The target was a DUF2513 domain-containing protein: MKRDLDIIIQVLKYIEEHNTATNTIVVELEEYETEEEKENVQYQVQLLREAGYIEAKATLSPYQFYVKTMTWKGHDFLDAARDQSVVEKAKDLVKRKGLEFSTLPIDIAKDYLVHTLKSMIGL

The starting antibody Fv, its heavy (HC) and light (LC) chains each numbered sequentially: VH: EVKLVESGGDLVKPGGSLKLSCAASGFTISKYNMSWVRQTPDKRLEWVATILKVAGMTYYPDSVKGRFTISRDNAKNTLYLQMSSLKSEDTAMYYCARTELTPDVGIDYWGQGTTVTVSS VL: DIELTQSPSSLTVTAGEKVTMSCKSSQSFLDWGYIKPGWTWYQQKPGQPPKLLIYWASRRASGVPDRFTGSGSGRDFTLTISSVQAEDLAVYYCQNTDDFKTTFGAGTKLELK

This is the structural model for those sequences.
Amino acid sequence: MKRDLDIIIQVLKYIEEHNTATNTIVVELEEYETEEEKENVQYQVQLLREAGYIEAKATLSPYQFYVKTMTWKGHDFLDAARDQSVVEKAKDLVKRKGLEFSTLPIDIAKDYLVHTLKSMIGL
Amino acid sequence: EVKLVESGGDLVKPGGSLKLSCAASGFTISKYNMSWVRQTPDKRLEWVATILKVAGMTYYPDSVKGRFTISRDNAKNTLYLQMSSLKSEDTAMYYCARTELTPDVGIDYWGQGTTVTVSS
Amino acid sequence: DIELTQSPSSLTVTAGEKVTMSCKSSQSFLDWGYIKPGWTWYQQKPGQPPKLLIYWASRRASGVPDRFTGSGSGRDFTLTISSVQAEDLAVYYCQNTDDFKTTFGAGTKLELK
């Protein structure tokens, strides 16, 4: 399984939408229904925890993560990636360079998102 | 009938390397989370490594991380533990272990173990 | 990381007696807003590997006699043998898994005399 920034953005949006002060959540993305797809979504959650974007604990069986909160770092990245038109324009910019957005180092992906956002709003 | 048979335990000098094997029968190894657990001479049980069903992801305690590698060969239905930079505290009986798929059950089958002794 | 403290380290009892042993966790799983019933007990007879005895704090594994009862919640868990038999001579280990990390207690040795 590989890191997938497109799934990562969906995961962060899901956490922001469903997070509460009192309970943990398990990320369940509607379009990822098969066992393999669900496992891949949980792998993206694991990578976000390792990167310090969320606080979560794992279970072994089933393979899944209980997410407690998104960190400042996670919010900062999501704020740059929130608007779908920003994401699409950043993807086009990256593609013109001969690269795929979904596979970029996360700091580079954030730089493209921030640059695109600044361009769209004049700062 | 689930059966786990470990082999490859030996006497090794500090700094040496060893590869343990666990032959599984009665189930398909790739459909389960698999672990190595050791029992030290004082009879304490210590978890050593886990390989998940999910994409073969691996986990280790800090005491062995970077020195031990768990792996599996699905065609041979065999689990491995590659050990390197061995220390005297690695002396133990090493068990192959299968994790039950039902949440939070733990290890439902253990092998008979293979002994590793690290001494000068 | 979780530490598990088992007590007592050993018990010597007469056949037919009731015995109780405990396992205490350094952390409560309720702190994460969910109930995790993930307490597991193993029995290890001399010269044998460990064998699954109790899971989910209180559920007996297949083939485990009714005299074995697990109970507890939060940080404190007990294993009770209502009427000890000669075949119960073993070391008993508790275990829990937190965030892929598996931890075992030091064991309680049960002897008959």
């Amino acid at each position: 399984m590989k890191r997938d920034l497109d799934i990562i953005i969906q995961v962060l949006k899901y956490i922001e939408e469903h997070n509460t002060a009192t309970n943990t959540i398990v990320v369940e993305l509607e379009e990822y229904e098969t066992e393999e797809e669900k496992e891949n979504v949980q792998y993206q959650v694991q990578l976000l925890r390792e990167a310090g974007y969320i606080e979560a604990k794992a279970t072994l069986s089933p393979y899944q993560f209980y997410v407690k909160t998104m960190t400042w770092k996670g919010h900062d990245f999501l704020d740059a990636a929130r608007d779908q038109s920003v994401v699409e324009k950043a993807k086009d910019l990256v593609k013109r360079k001969g690269l795929e957005f979904s596979t970029l180092p996360i700091d580079i992906a954030k730089d493209y998102l921030v640059h695109t956002l600044k361009s769209m709003i004049g700062l | 009938e689930v059966k786990l048979v470990e082999s490859g335990g030996d006497l090794v000098k500090p700094g040496g390397s060893l590869k343990l094997s666990c032959a599984a029968s009665g189930f398909t190894i790739s459909k389960y989370n698999m672990s190595w657990v050791r029992q030290t001479p004082d009879k304490r049980l210590e978890w050593v490594a886990t390989i998940l069903k999910v994409a073969g992801m691996t986990y280790y305690p800090d005491s062995v991380k970077g020195r031990f590698t768990i792996s599996r060969d699905n065609a041979k239905n065999t689990l491995y533990l590659q050990m390197s930079s061995l220390k005297s505290e690695d002396t133990a009986m090493y068990y192959c272990a299968r994790t039950e798929l039902t949440p939070d059950v733990g290890i439902d089958y253990w092998g008979q173990g293979t002994t590793v002794t690290v001494s000068s | 990381d979780i530490e598990l403290t088992q007590s007592p380290s050993s018990l010597t009892v007469t056949a037919g007696e009731k015995v109780t042993m405990s396992c205490k966790s350094s952390q409560s799983f309720l702190d994460w807003g969910y109930i995790k019933p993930g307490w597991t007990w193993y029995q290890q007879k001399p010269g044998q590997p460990p064998k699954l005895l109790i899971y989910w704090a209180s559920r007996r594994a297949s083939g485990v006699p009714d005299r074995f009862t697990g109970s507890g919640s939060g940080r404190d868990f007990t294993l009770t043998i209502s009427s000890v038999q000669a075949e119960d001579l073993a070391v008993y280990y508790c275990q829990n898994t937190d965030d892929f990390k598996t931890t075992f207690g030091a064991g309680t040795k049960l002897e008959l005399k």

None of these binders was made or tested, so every structure and outcome here is a prediction.

The first design combined HC N33D+T50G, in CDR-H1 and CDR-H2. The starting antibody had no reliable placement on the target, so neither old residue had known contacts. Computed binding went down. Adding a negative charge and removing a side chain left the placement uncertain, and the starting antibody remained the incumbent.

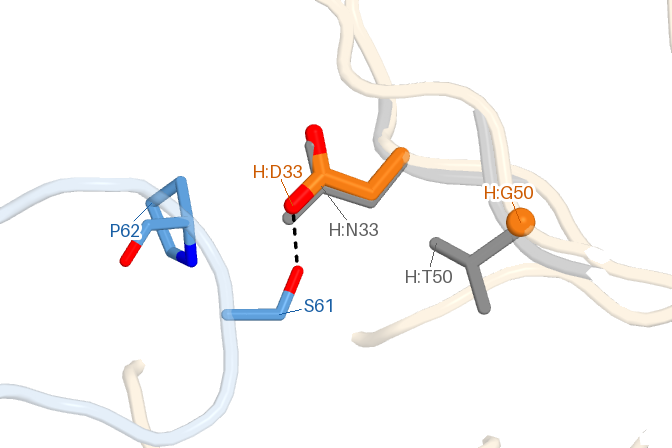
HC N33D+T50G near target S61 and P62, with the old binder overlaid on the new pose (old side chains gray, new ones orange, target blue). Each close-up shows one of several predicted models, with close polar atoms joined by dashes; the text follows the consensus of the predictions, so the two can differ.

Next came HC Y59G+L101Y with LC D98E, removing a ring from CDR-H2, adding one to CDR-H3 and lengthening an acid in CDR-L3, all at positions without known partners. The modelled interaction got weaker. No trustworthy structure emerged to explain why.

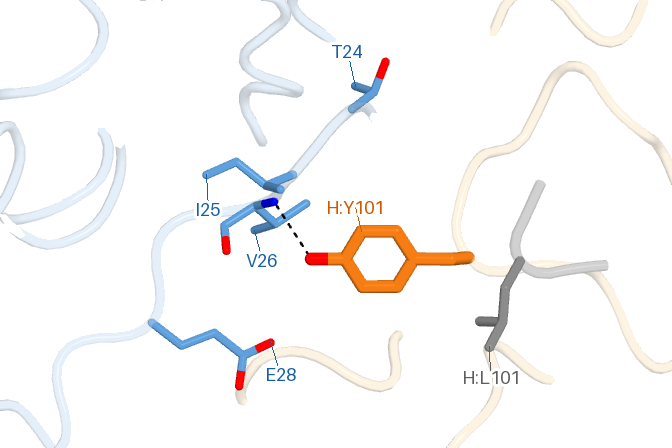
HC L101Y near target T24, I25, V26 and E28, with the old binder overlaid on the new pose.

HC L52E+M57R put charges in place of two hydrophobic CDR-H2 residues, whose contacts were likewise unknown. Predicted affinity was lower than the incumbent's, and the antibody still had no definite site.

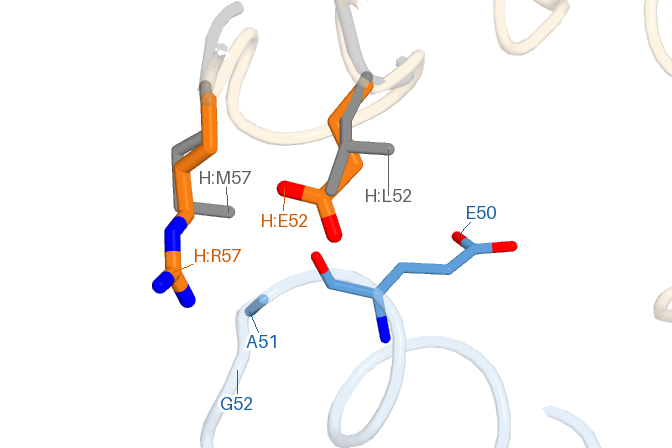
HC L52E+M57R near target E50, A51 and G52, with the old binder overlaid on the new pose.

HC L52F+E100A made the same leucine aromatic and trimmed a CDR-H3 glutamate. The pair was predicted to weaken binding. Its placement was too uncertain to suggest a cause.

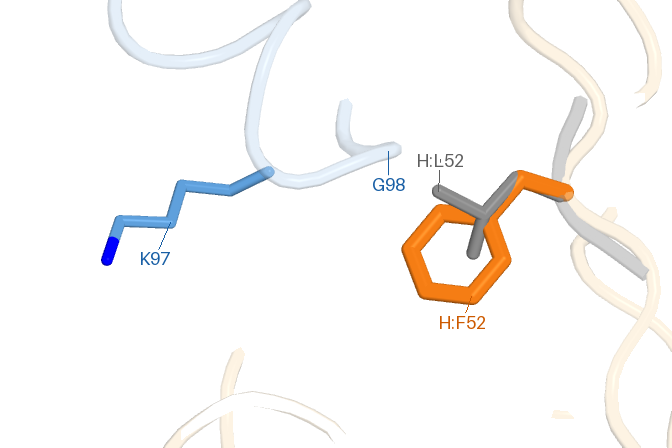
HC L52F near target K97 and G98, with the old binder overlaid on the new pose.

HC L52I+M57R revisited CDR-H2, now alongside LC T97E in CDR-L3, another position without known contacts. The modelled interface improved, and this design became the incumbent.

The antibody now had a defined site. HC I52 rested against target L60 and Y63, HC R57 formed a salt bridge with target E50, and LC E97 touched target L60 while hydrogen-bonding to its backbone. Isoleucine plausibly suited its hydrophobic neighbors better than glutamate, with a shape that fitted better than leucine or phenylalanine. No substitution was isolated, however, and the earlier appearance of HC M57R showed that arginine did not guarantee a gain.

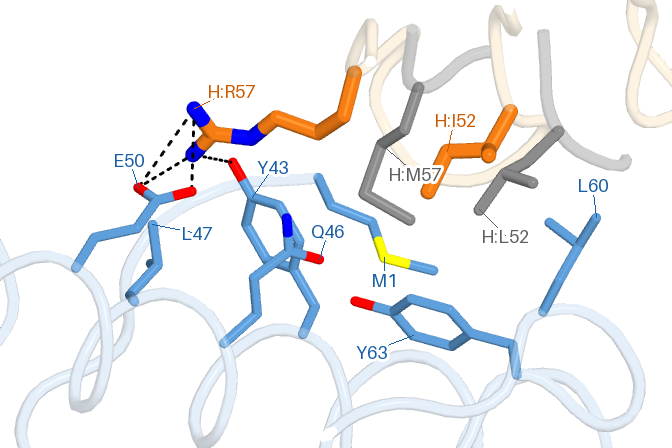
HC L52I+M57R among target residues including Y43, E50, L60 and Y63.

The following design paired HC A55S with LC D99P. The alanine lay against target Y43. The aspartate formed a salt bridge with target R49, touched K57 and hydrogen-bonded to the A58 backbone through both its side chain and its own backbone. Computed binding went down sharply, and the placement became unreliable. Proline has neither a charge nor a backbone NH, so it probably could not maintain that network, although the more polar serine may also have contributed.

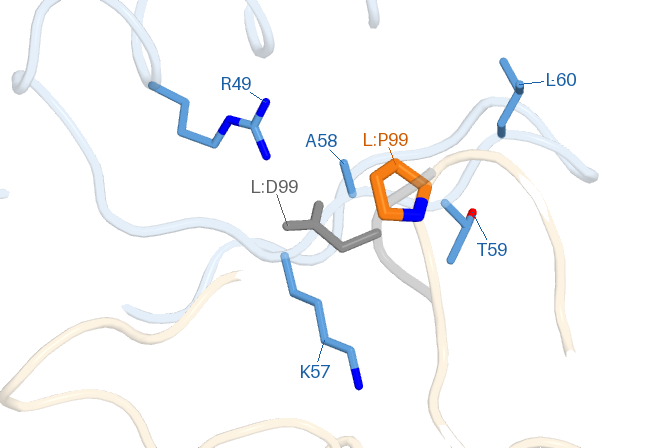
LC D99P with target R49, K57, A58, T59 and L60.

HC V54P with LC D99M changed that aspartate again, along with a valine nestled among target M1, E39, Y43 and Y63. Predicted affinity was much lower. No new contacts could be assigned, but methionine cannot form a salt bridge, and proline may have distorted CDR-H2.

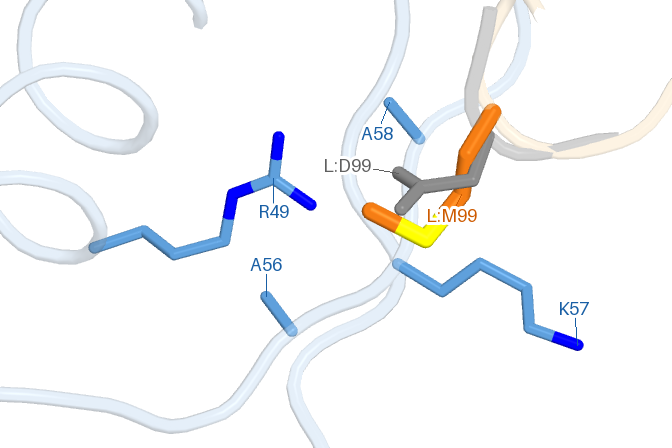
LC D99M overlaid on the earlier design's pose, with target R49, A56, K57 and A58.

HC T99I was then tried with LC W39R. The CDR-H3 threonine only grazed target L60, and the CDR-L1 tryptophan had no consistent target contact. The modelled interaction got much stronger, and both substitutions were carried forward. HC I99 now packed against L60, suggesting that a larger nonpolar side chain covered the leucine better. LC R39 found no regular partner on the target, though an indirect contribution could not be excluded.

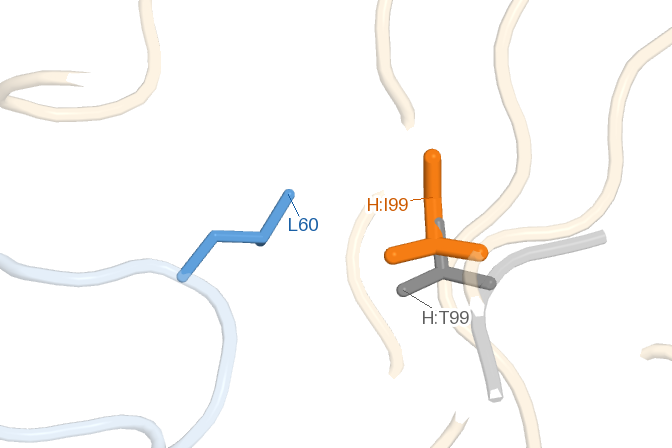
HC T99I beside target L60.

HC D104H with LC F29L followed. The aspartate shared a backbone-to-backbone hydrogen bond with target S61, while the CDR-L1 phenylalanine made no lasting target contact. Computed binding went up, giving a new incumbent. HC H104 kept that bond and added another from its backbone to S61. LC L29 gained no steady contact, and LC D98 stopped packing against target K57. Because the added bond came from the backbone, any benefit from histidine may have involved how CDR-H3 sat.

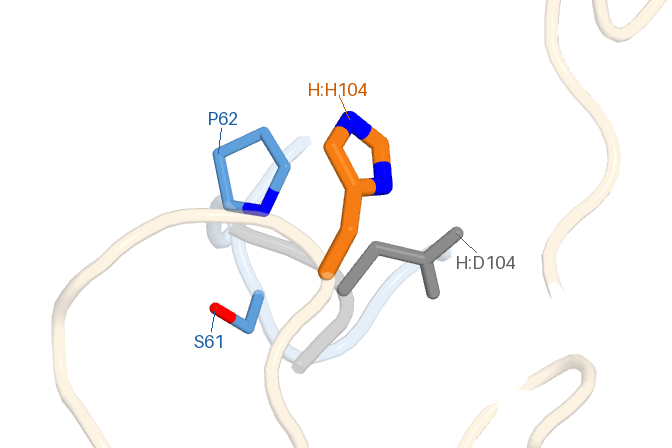
HC D104H with target S61 and P62.

The next design joined HC V105T to LC Y34I. The CDR-H3 valine had no persistent target partner, and the CDR-L1 tyrosine leaned on target Y66. Predicted affinity was higher, and both substitutions were kept.

HC T105 hydrogen-bonded through its backbone to target S61, while LC I34 touched target K57 and T59 as well as Y66. Elsewhere, HC K53 gained packing against target E39, and HC H104 against S61 and P62. In exchange, HC R57 lost its packing on target Y43, HC I99 its packing on L60, and HC T102 its backbone bond to S61. The compact isoleucine may have fitted the target's strands better, but such scattered changes suggested a broader resettling.

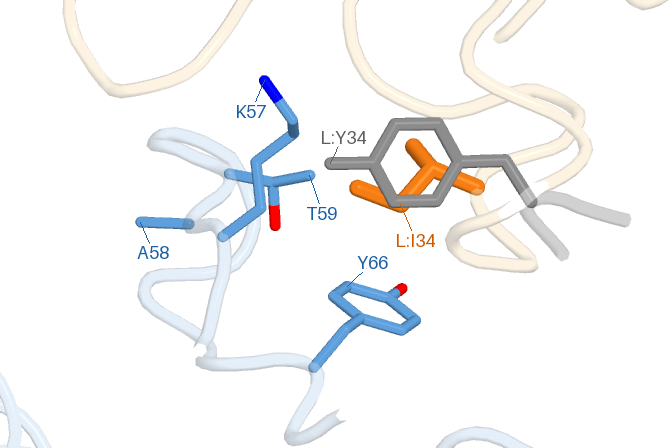
LC Y34I with target K57, A58, T59 and Y66.

HC I99P+H104F altered two CDR-H3 residues. By now the isoleucine only brushed target L60 and S61, while the histidine lay against S61 and P62. The modelled interface deteriorated greatly, leaving no dependable placement. Proline may have bent the base of the loop, or phenylalanine may have been too bulky and nonpolar beside the target's serine.

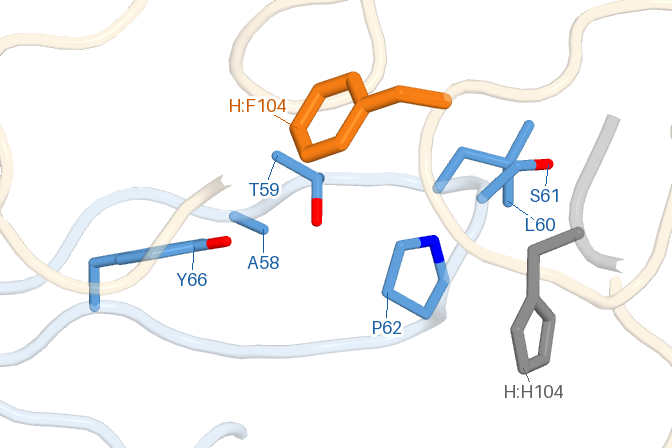
HC H104F overlaid on the earlier design's pose, with target residues including L60, S61 and P62.

LC D98E+D99S+F100Y rewrote a stretch of CDR-L3. LC D98 formed a salt bridge with target K57, LC D99 engaged R49, K57 and A58, and LC F100 sat among target A58, L60, Y63 and F65. Together the substitutions were predicted to weaken binding substantially, and the new contacts could not be resolved. Serine removed the charge facing R49, tyrosine added a hydroxyl in largely hydrophobic surroundings, and glutamate lengthened a salt-bridging side chain. Any of these could have mattered.

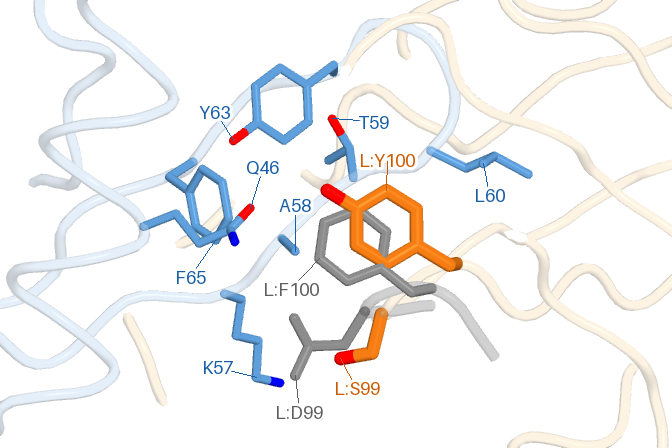
LC D99S+F100Y with target residues including K57, A58, L60, Y63 and F65.

HC V54P was also combined with LC D99G, replacing the valine beside target Y43 and Y63 and the aspartate paired with R49. Computed binding went far down, with no credible placement. Glycine would have given up the salt bridge and could have loosened the loop, but its effect could not be separated from the proline's.

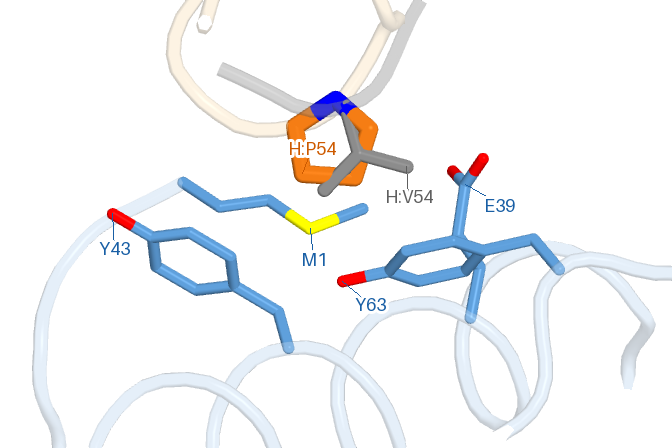
HC V54P with target M1, E39, Y43 and Y63.

HC K53D with LC E97Y changed two charged residues. The lysine lay along target E39 and formed a salt bridge with it, while the glutamate touched target T59 and L60 and hydrogen-bonded to the L60 backbone. The modelled interaction got much weaker, and the site became uncertain. Aspartate would probably have repelled E39, and tyrosine may have been too large to reproduce the glutamate's bond.

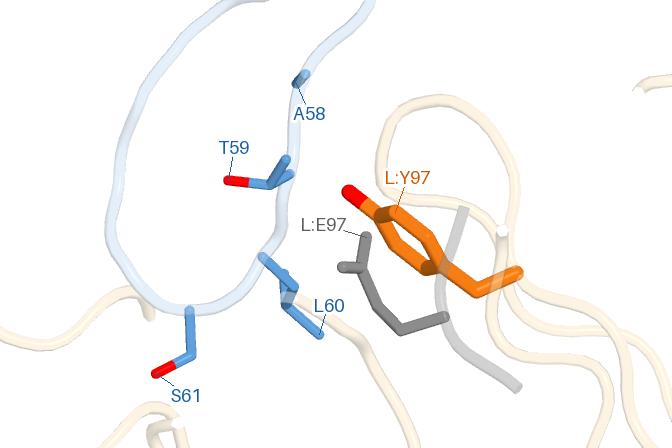
LC E97Y with target A58, T59, L60 and S61.

The best design overall carried HC L52I+M57R+T99I+D104H+V105T and LC F29L+Y34I+W39R+T97E. Its predicted affinity was much higher than the starting antibody's, although confidence in its modelled interface was only moderate.

Its sequence was: VH: EVKLVESGGDLVKPGGSLKLSCAASGFTISKYNMSWVRQTPDKRLEWVATIIKVAGRTYYPDSVKGRFTISRDNAKNTLYLQMSSLKSEDTAMYYCARIELTPHTGIDYWGQGTTVTVSS VL: DIELTQSPSSLTVTAGEKVTMSCKSSQSLLDWGIIKPGRTWYQQKPGQPPKLLIYWASRRASGVPDRFTGSGSGRDFTLTISSVQAEDLAVYYCQNEDDFKTTFGAGTKLELK

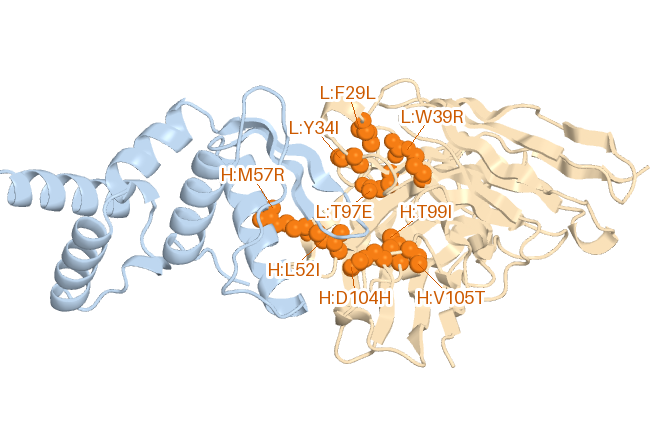
The whole final complex, with the target pale blue, the binder pale orange and side chains that differ from the start as orange spheres.

The predictions favored a binder that surrounded the target's loop from L60 to Y63. That meant hydrophobic side chains at HC I52 and LC F100 against L60 and Y63, with compact nonpolar ones nearby: HC V54 and A55 on target Y43, and LC I34 on the K57, T59 and Y66 strands. Hydrogen bonds held the same loop, from LC E97 to L60 and from HC T105 and LC W56 to S61, while HC H104 covered S61 and P62.

Around that center, the favored design matched charges. The basic HC K53 and R57 faced target E39 and E50, and the acidic LC D98 and D99 faced target K57 and R49. The predictions argued against replacing LC D99, reversing the charge at HC 53, putting proline into the contacting loops, or adding bulk at HC 104, LC 97 or LC 100. Since every substitution came with others, these preferences are inferences from combinations.